The target is magnesium-dependent phosphatase 1-like isoform X1 from Corticium candelabrum.

Target sequence: MTLARRRNEPELIVFDLDYTLWPFWVDTHVSPPFKSDGKGGAYDRNNYHIELYPDVRDLLNELAEKEIKLAAASRTEAPAAAHDLLKELNMDNYFHYKEIYPGSKTAHFKSKLPFRFRAMSGVRYIDMLFFDDEQRNITDISRLGVTCALVHTGLTRHAFHTAMDEFIRTRQT

Starting binder sequence: PKFEQEKALRQKRKDLIERLGDDPTAEEIIKSLIELIDFAVENNFSPEILIRHAKVFIKRFAGNPEFLKALLRQ

Every structure and binding outcome here is a computational prediction, and nothing has been measured.

Within the binder, the R10A and R52F changes together greatly decrease predicted affinity for the target. In the starting design, Arg10 on helix 1 rests against the target's Trp25, and Arg52 on helix 3 against its Thr28. Alanine removes most of one side chain while phenylalanine puts a rigid ring in place of the other. The variant has no reliable placement on the target, so its contacts cannot explain the loss. The starting sequence remains the working design.

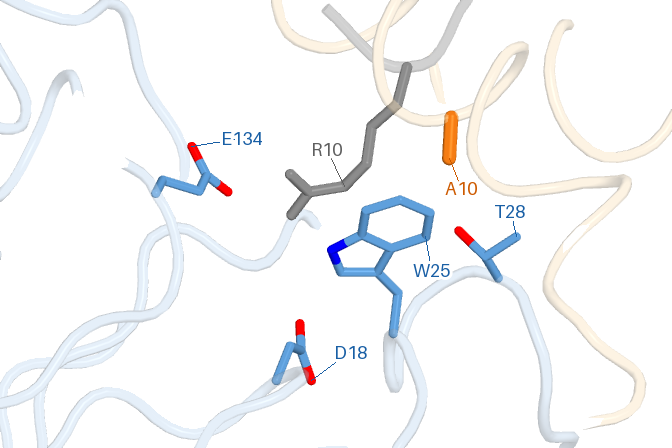
R10A near the target's Asp18, Trp25, Thr28 and Glu134, with the old side chain gray, the new one orange and target residues blue. These views use one predicted model apiece and draw its polar contacts as dashes; the text goes by what most predictions agree on, which may be fewer bonds.

Our calculations indicate that F3Y with Q11N favors complex formation. On helix 1, Tyr3 keeps the phenylalanine's packing against the target's Tyr19 and Trp25 and adds a hydrogen bond to its Asp133. Asn11, like the glutamine before it, only grazes the target's Arg136. The new hydroxyl is the likelier source of the gain, though it is not tested alone. Both changes enter the working design.

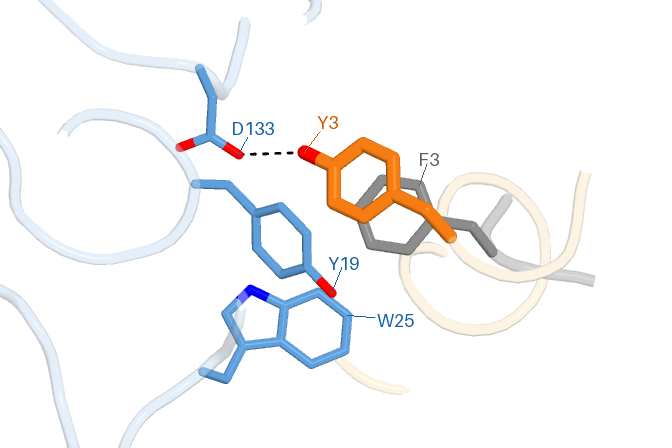
F3Y with the target's Tyr19, Trp25 and Asp133.

The computed verdict on R10L with R13K is reduced binding. Leu10 still lies against the target's Trp25 but cannot make the salt bridge that Arg10 now forms with its Glu134. Nearby on helix 1, Lys13 gives up the arginine's bridge to the target's Asp27 and just brushes Thr28. The binder's Lys14 picks up Glu134, apparently too little to offset the lost polar contacts. Neither change is kept.

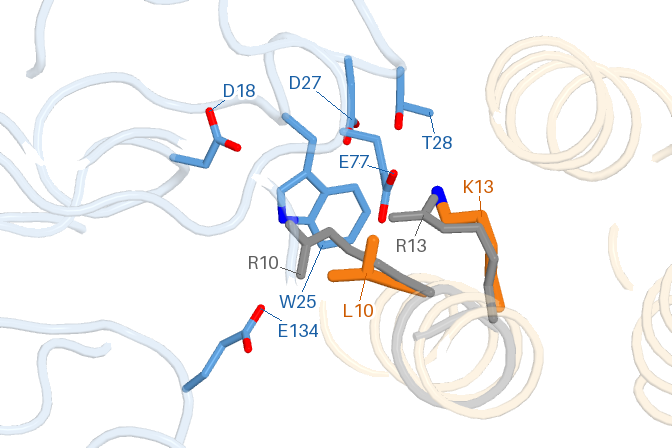
R10L and R13K among the target's Trp25, Asp27, Thr28 and Glu134.

In the E6D and K7R variant, predicted recognition of the target is poorer than in the working design. On helix 1, Asp6 retains the glutamate's packing on the target's Trp25 and His29 and its hydrogen bond to His29. Arg7 stays on Trp25 and adds salt bridges to the target's Asp133 and Glu134. However, the binder's Tyr3 loses Trp25 and Asp133, and its Arg13 loses Asp27. The new charge pairs may come at the expense of a better existing fit, and the pair is dropped.

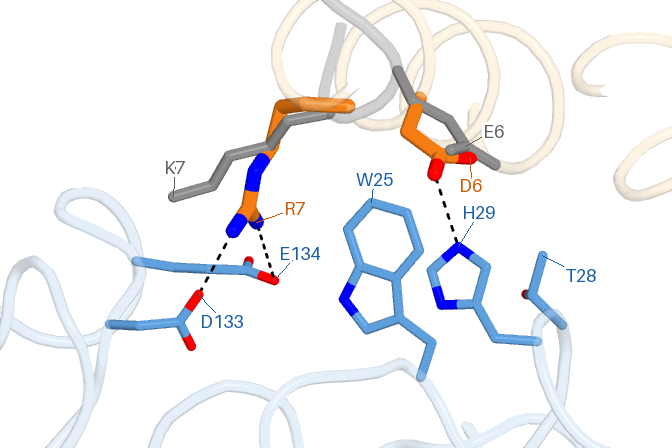
E6D and K7R beside the target's Trp25, His29, Asp133 and Glu134.

With Y3T and H53D applied, binding to the target is presumably reduced. Thr3 no longer holds the target's Tyr19, Trp25 or Asp133, and Asp53 on helix 3 loses the histidine's packing on Trp25 and Thr28. The binder's Arg10 gains a hydrogen bond to Thr28 and its Lys14 a bridge to Glu134, while its Arg13 releases Asp27. Short polar side chains probably cannot cover the surface that the rings did. The working design stands.

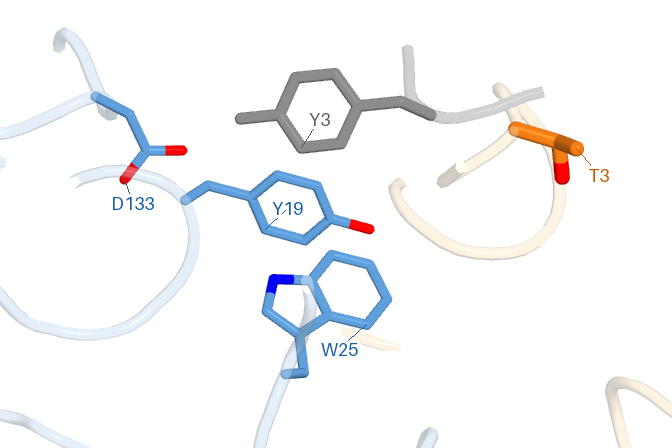
Y3T facing the target's Tyr19, Trp25 and Asp133.

The E6Q and H53Y changes are predicted to decrease the binder's affinity. Gln6 keeps the contact with the target's Trp25 and the hydrogen bond to its His29, but stops packing against His29. Tyr53 preserves the histidine's contacts and also hydrogen-bonds to His29. Further along helix 3, Val56 loses its packing on the target's Asp27 and Arg60 its packing on Glu77, so the larger ring may nudge this helix out of position. Both changes are set aside.

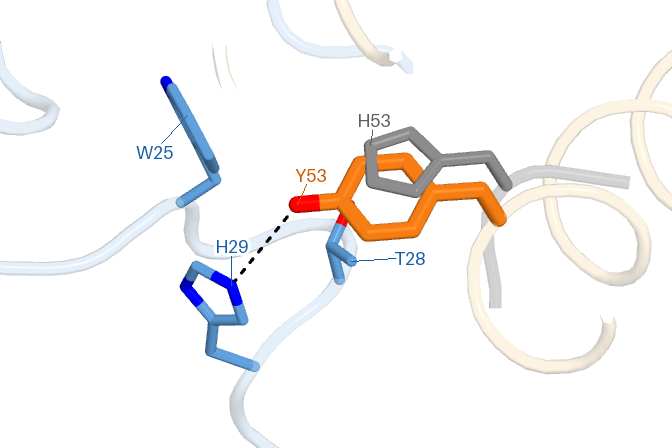
H53Y with the target's Trp25, Thr28 and His29.

Calculations indicate that E6W with R10Q strongly disfavors complex formation. Tryptophan puts a bulky ring where Glu6 fits against the target's Trp25 and His29, and glutamine removes the charge that pairs Arg10 with its Glu134. No dependable binding arrangement emerges, which leaves crowding and lost polar contacts as guesses. The working design is unchanged.

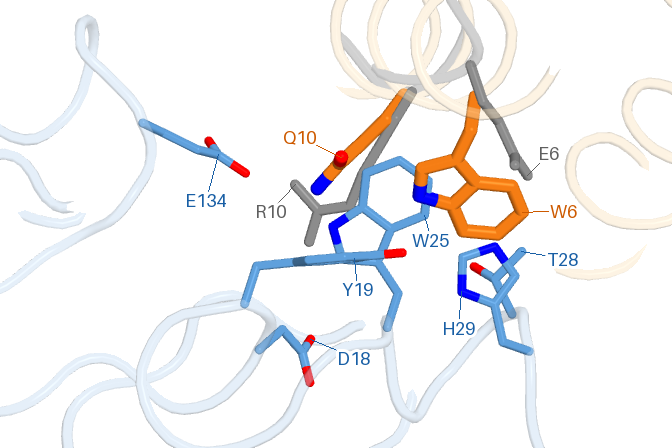
E6W and R10Q laid onto the earlier design's pose, near the target's Trp25, His29 and Glu134.

For K14E with K55N, the predicted verdict is improved binding. Lys14 on helix 1 sits close to the target's Arg75, positive against positive. Glu14 instead forms salt bridges with Arg75 and Arg136, although it lies near the target's negative Glu134. The binder's Asn11 gains a hydrogen bond to Arg136, its Arg10 comes close to that same positive residue, and its Arg52 stops packing on Thr28. Position 55 on helix 3 has no lasting target contact in either form, so the charge reversal is the more plausible cause. Both changes are carried forward.

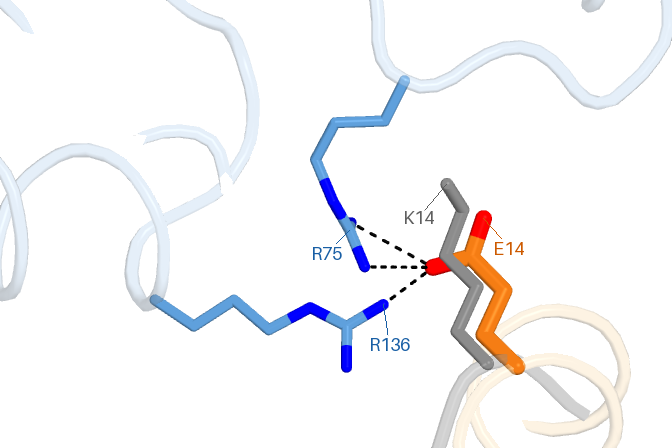
K14E with the target's Arg75 and Arg136.

In the R10Q and R60Q variant, modelled recognition is far poorer than in the working design. Arg10 packs on the target's Trp25 and bridges to Glu134, while Arg60 on helix 3 both packs against and pairs with its Glu77. Glutamine can form neither salt bridge. Losing anchors on both helices could outweigh any relief of repulsion between Arg10 and the target's Arg75 and Arg136, but the complex is too uncertain to confirm this. The arginines stay.

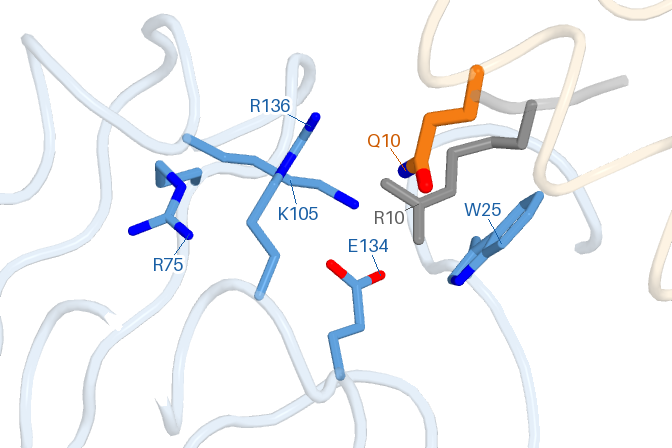
R10Q among the target's Trp25, Arg75, Glu134 and Arg136.

With N11I and E14K applied, binding is expected to be greatly reduced. Ile11 cannot make the asparagine's hydrogen bond to the target's Arg136. Lys14 trades the bridges to Arg75 and Arg136 for a bond to the Arg75 backbone and a bridge to the target's Glu77. The binder's Arg10 switches from Glu134 to Asp27, and its Arg60 loses packing on Glu77. The result again suggests that this basic patch prefers an acidic partner, and the changes are discarded.

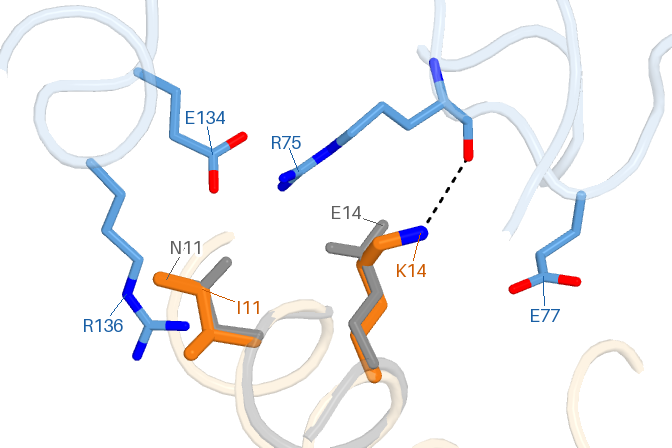
E14K and N11I near the target's Arg75, Glu77, Glu134 and Arg136.

Within the binder, E14W and R52T decrease computed affinity. Trp14 spreads over the target's Arg75, Glu134 and Arg136 without the glutamate's salt bridges. Thr52 loses the hydrogen bond that Arg52 now makes to the target's Thr28 backbone, and neighboring His53 slips off Thr28. The binder's Arg10 leaves Glu134 for the target's Asp18 and Asp27, while its Asn11 bonds to Glu134. Packing seems a poor substitute for charge pairing here. Neither change is adopted.

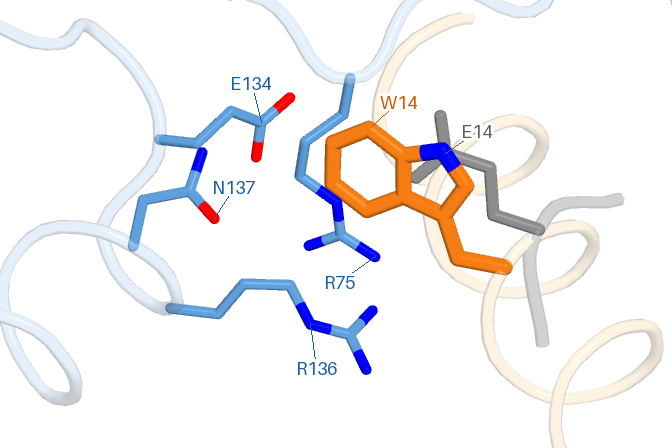
E14W against the target's Arg75, Glu134 and Arg136.

Our calculations indicate that K7Y with R60L heavily disfavors the complex. Tyr7 keeps the lysine's contact with the target's Trp25 but not with Glu134, and uncharged Leu60 hardly reaches its Glu77. The binder's Tyr3 also loses Tyr19 and Asp133, and its Asn11 loses Arg136, although its Arg52 packs on Thr28 again. Weakening both helices' contacts probably accounts for the drop, and the working design stays as it is.

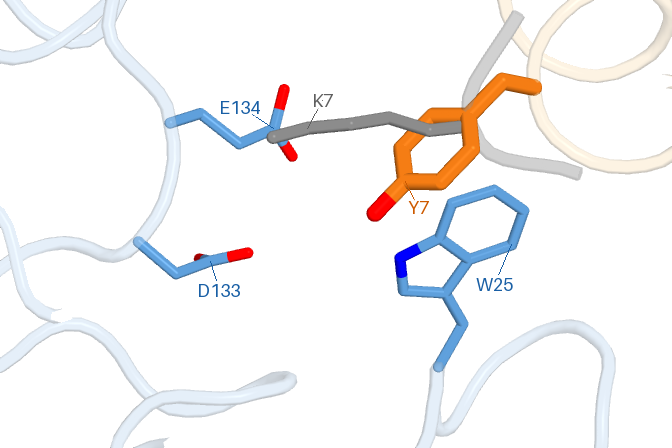
K7Y beside the target's Trp25, Asp133 and Glu134.

The modelled verdict on E6R with R52I is sharply reduced binding. Arginine reverses the charge that Glu6 presents to the target's His29, and isoleucine cannot reproduce the bond from the Arg52 side chain to its Thr28 backbone. The prediction settles on no trustworthy arrangement, so contacts cannot apportion the loss. This pair is dropped.

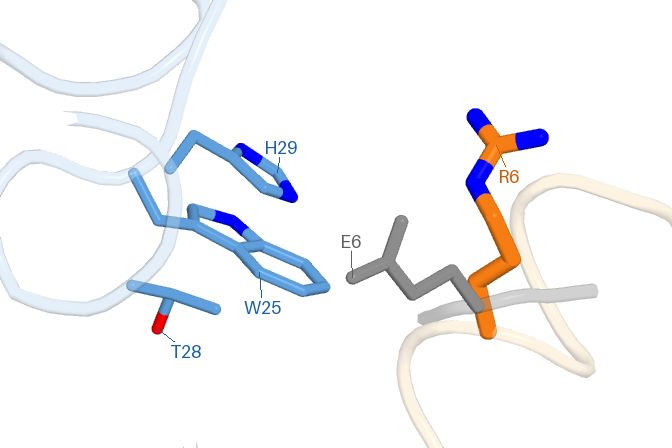
E6R near the target's Trp25, Thr28 and His29.

In the N11Q and E14W variant, predicted recognition falls below that of the working design. Gln11 keeps the hydrogen bond to the target's Arg136 and adds one to Glu134, while Trp14 again replaces salt bridges with packing. The binder's Lys7 gains a bridge to Glu134, its Arg10 gains one to Asp27, and its Arg13 moves from Asp27 to Glu77. Both tryptophan designs lose despite new polar contacts, which supports a preference for Glu14. Neither change is kept.

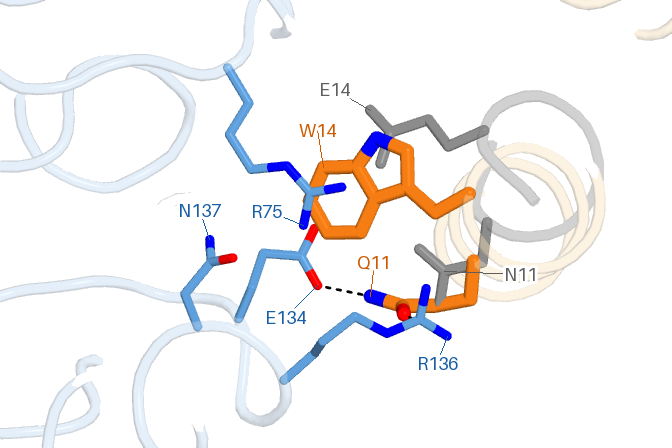
E14W and N11Q with the target's Arg75, Glu134 and Arg136.

With E6L and R13K applied, binding is presumably much reduced. Leucine cannot make the hydrogen bond from Glu6 to the target's His29. Lysine keeps the charge of Arg13 but lacks the broad guanidinium group that engages the target's Asp27 and Thr28. These are plausible costs, though there is no credible complex in which to check them. The working design is retained.

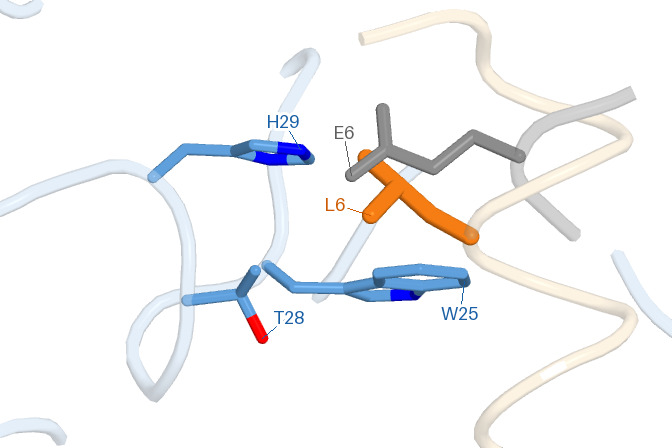
E6L near the target's Trp25, Thr28 and His29.

The R10H and R52L changes increase the binder's predicted affinity. His10 both packs on and hydrogen-bonds to the target's Trp25. It gives up the bridge to Glu134 but also removes a positive charge near the target's Arg75 and Arg136. Leu52 loses the backbone bond and only skims the target's Thr28 and His29, and the binder's Glu14 loses its bridge to Arg136. Designs with alanine, leucine or glutamine at position 10 also remove the charge yet fare worse, so a ring that can hydrogen-bond may be what matters, though His10 is never isolated. Both changes are kept.

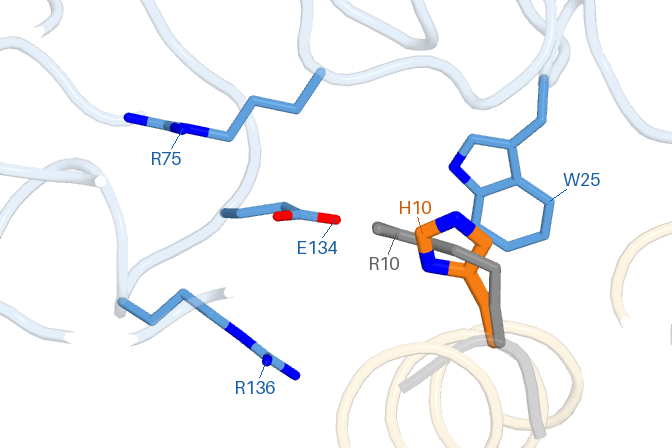
R10H with the target's Trp25, Arg75, Glu134 and Arg136.

This design is the best overall. It carries F3Y, R10H, Q11N, K14E, R52L and K55N, has a confidently modelled interface, and is predicted to bind far better than the start.

Final binder sequence: PKYEQEKALHNKREDLIERLGDDPTAEEIIKSLIELIDFAVENNFSPEILILHANVFIKRFAGNPEFLKALLRQ

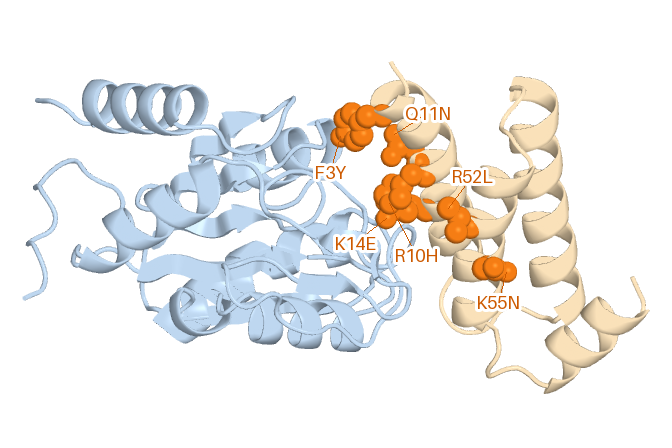
The whole final complex, with the target pale blue, the binder pale orange and side chains that differ from the start as orange spheres.

The predictions favor a binder that surrounds the target's Trp25, here with Tyr3, Glu6, Lys7, His10 and His53. Packing combined with a hydrogen bond suits this site: Tyr3 bonds to the target's Asp133, Lys7 to the Asp133 backbone, Glu6 to His29 and His10 to Trp25 itself. The binder's His53 and Val56 cover the target's Thr28.

Around this center, the predictions favor complementary charges. The binder's Arg13 and Arg60 meet the target's Asp27 and Glu77, while its Glu14 and Asp15 face basic target residues, Lys105 and Arg136 in the final model. Binder position 52 accommodates leucine, although designs with phenylalanine, isoleucine or threonine there lose, and position 55 makes no steady contact.

Since every change comes paired with another, these preferences are inferences. They argue against replacing the binder's Glu6, Arg13 or Arg60, putting short polar residues at 3 and 53, enlarging Lys7 or His53, or using lysine or tryptophan at 14. Added salt bridges are not favored when they come with the loss of established contacts.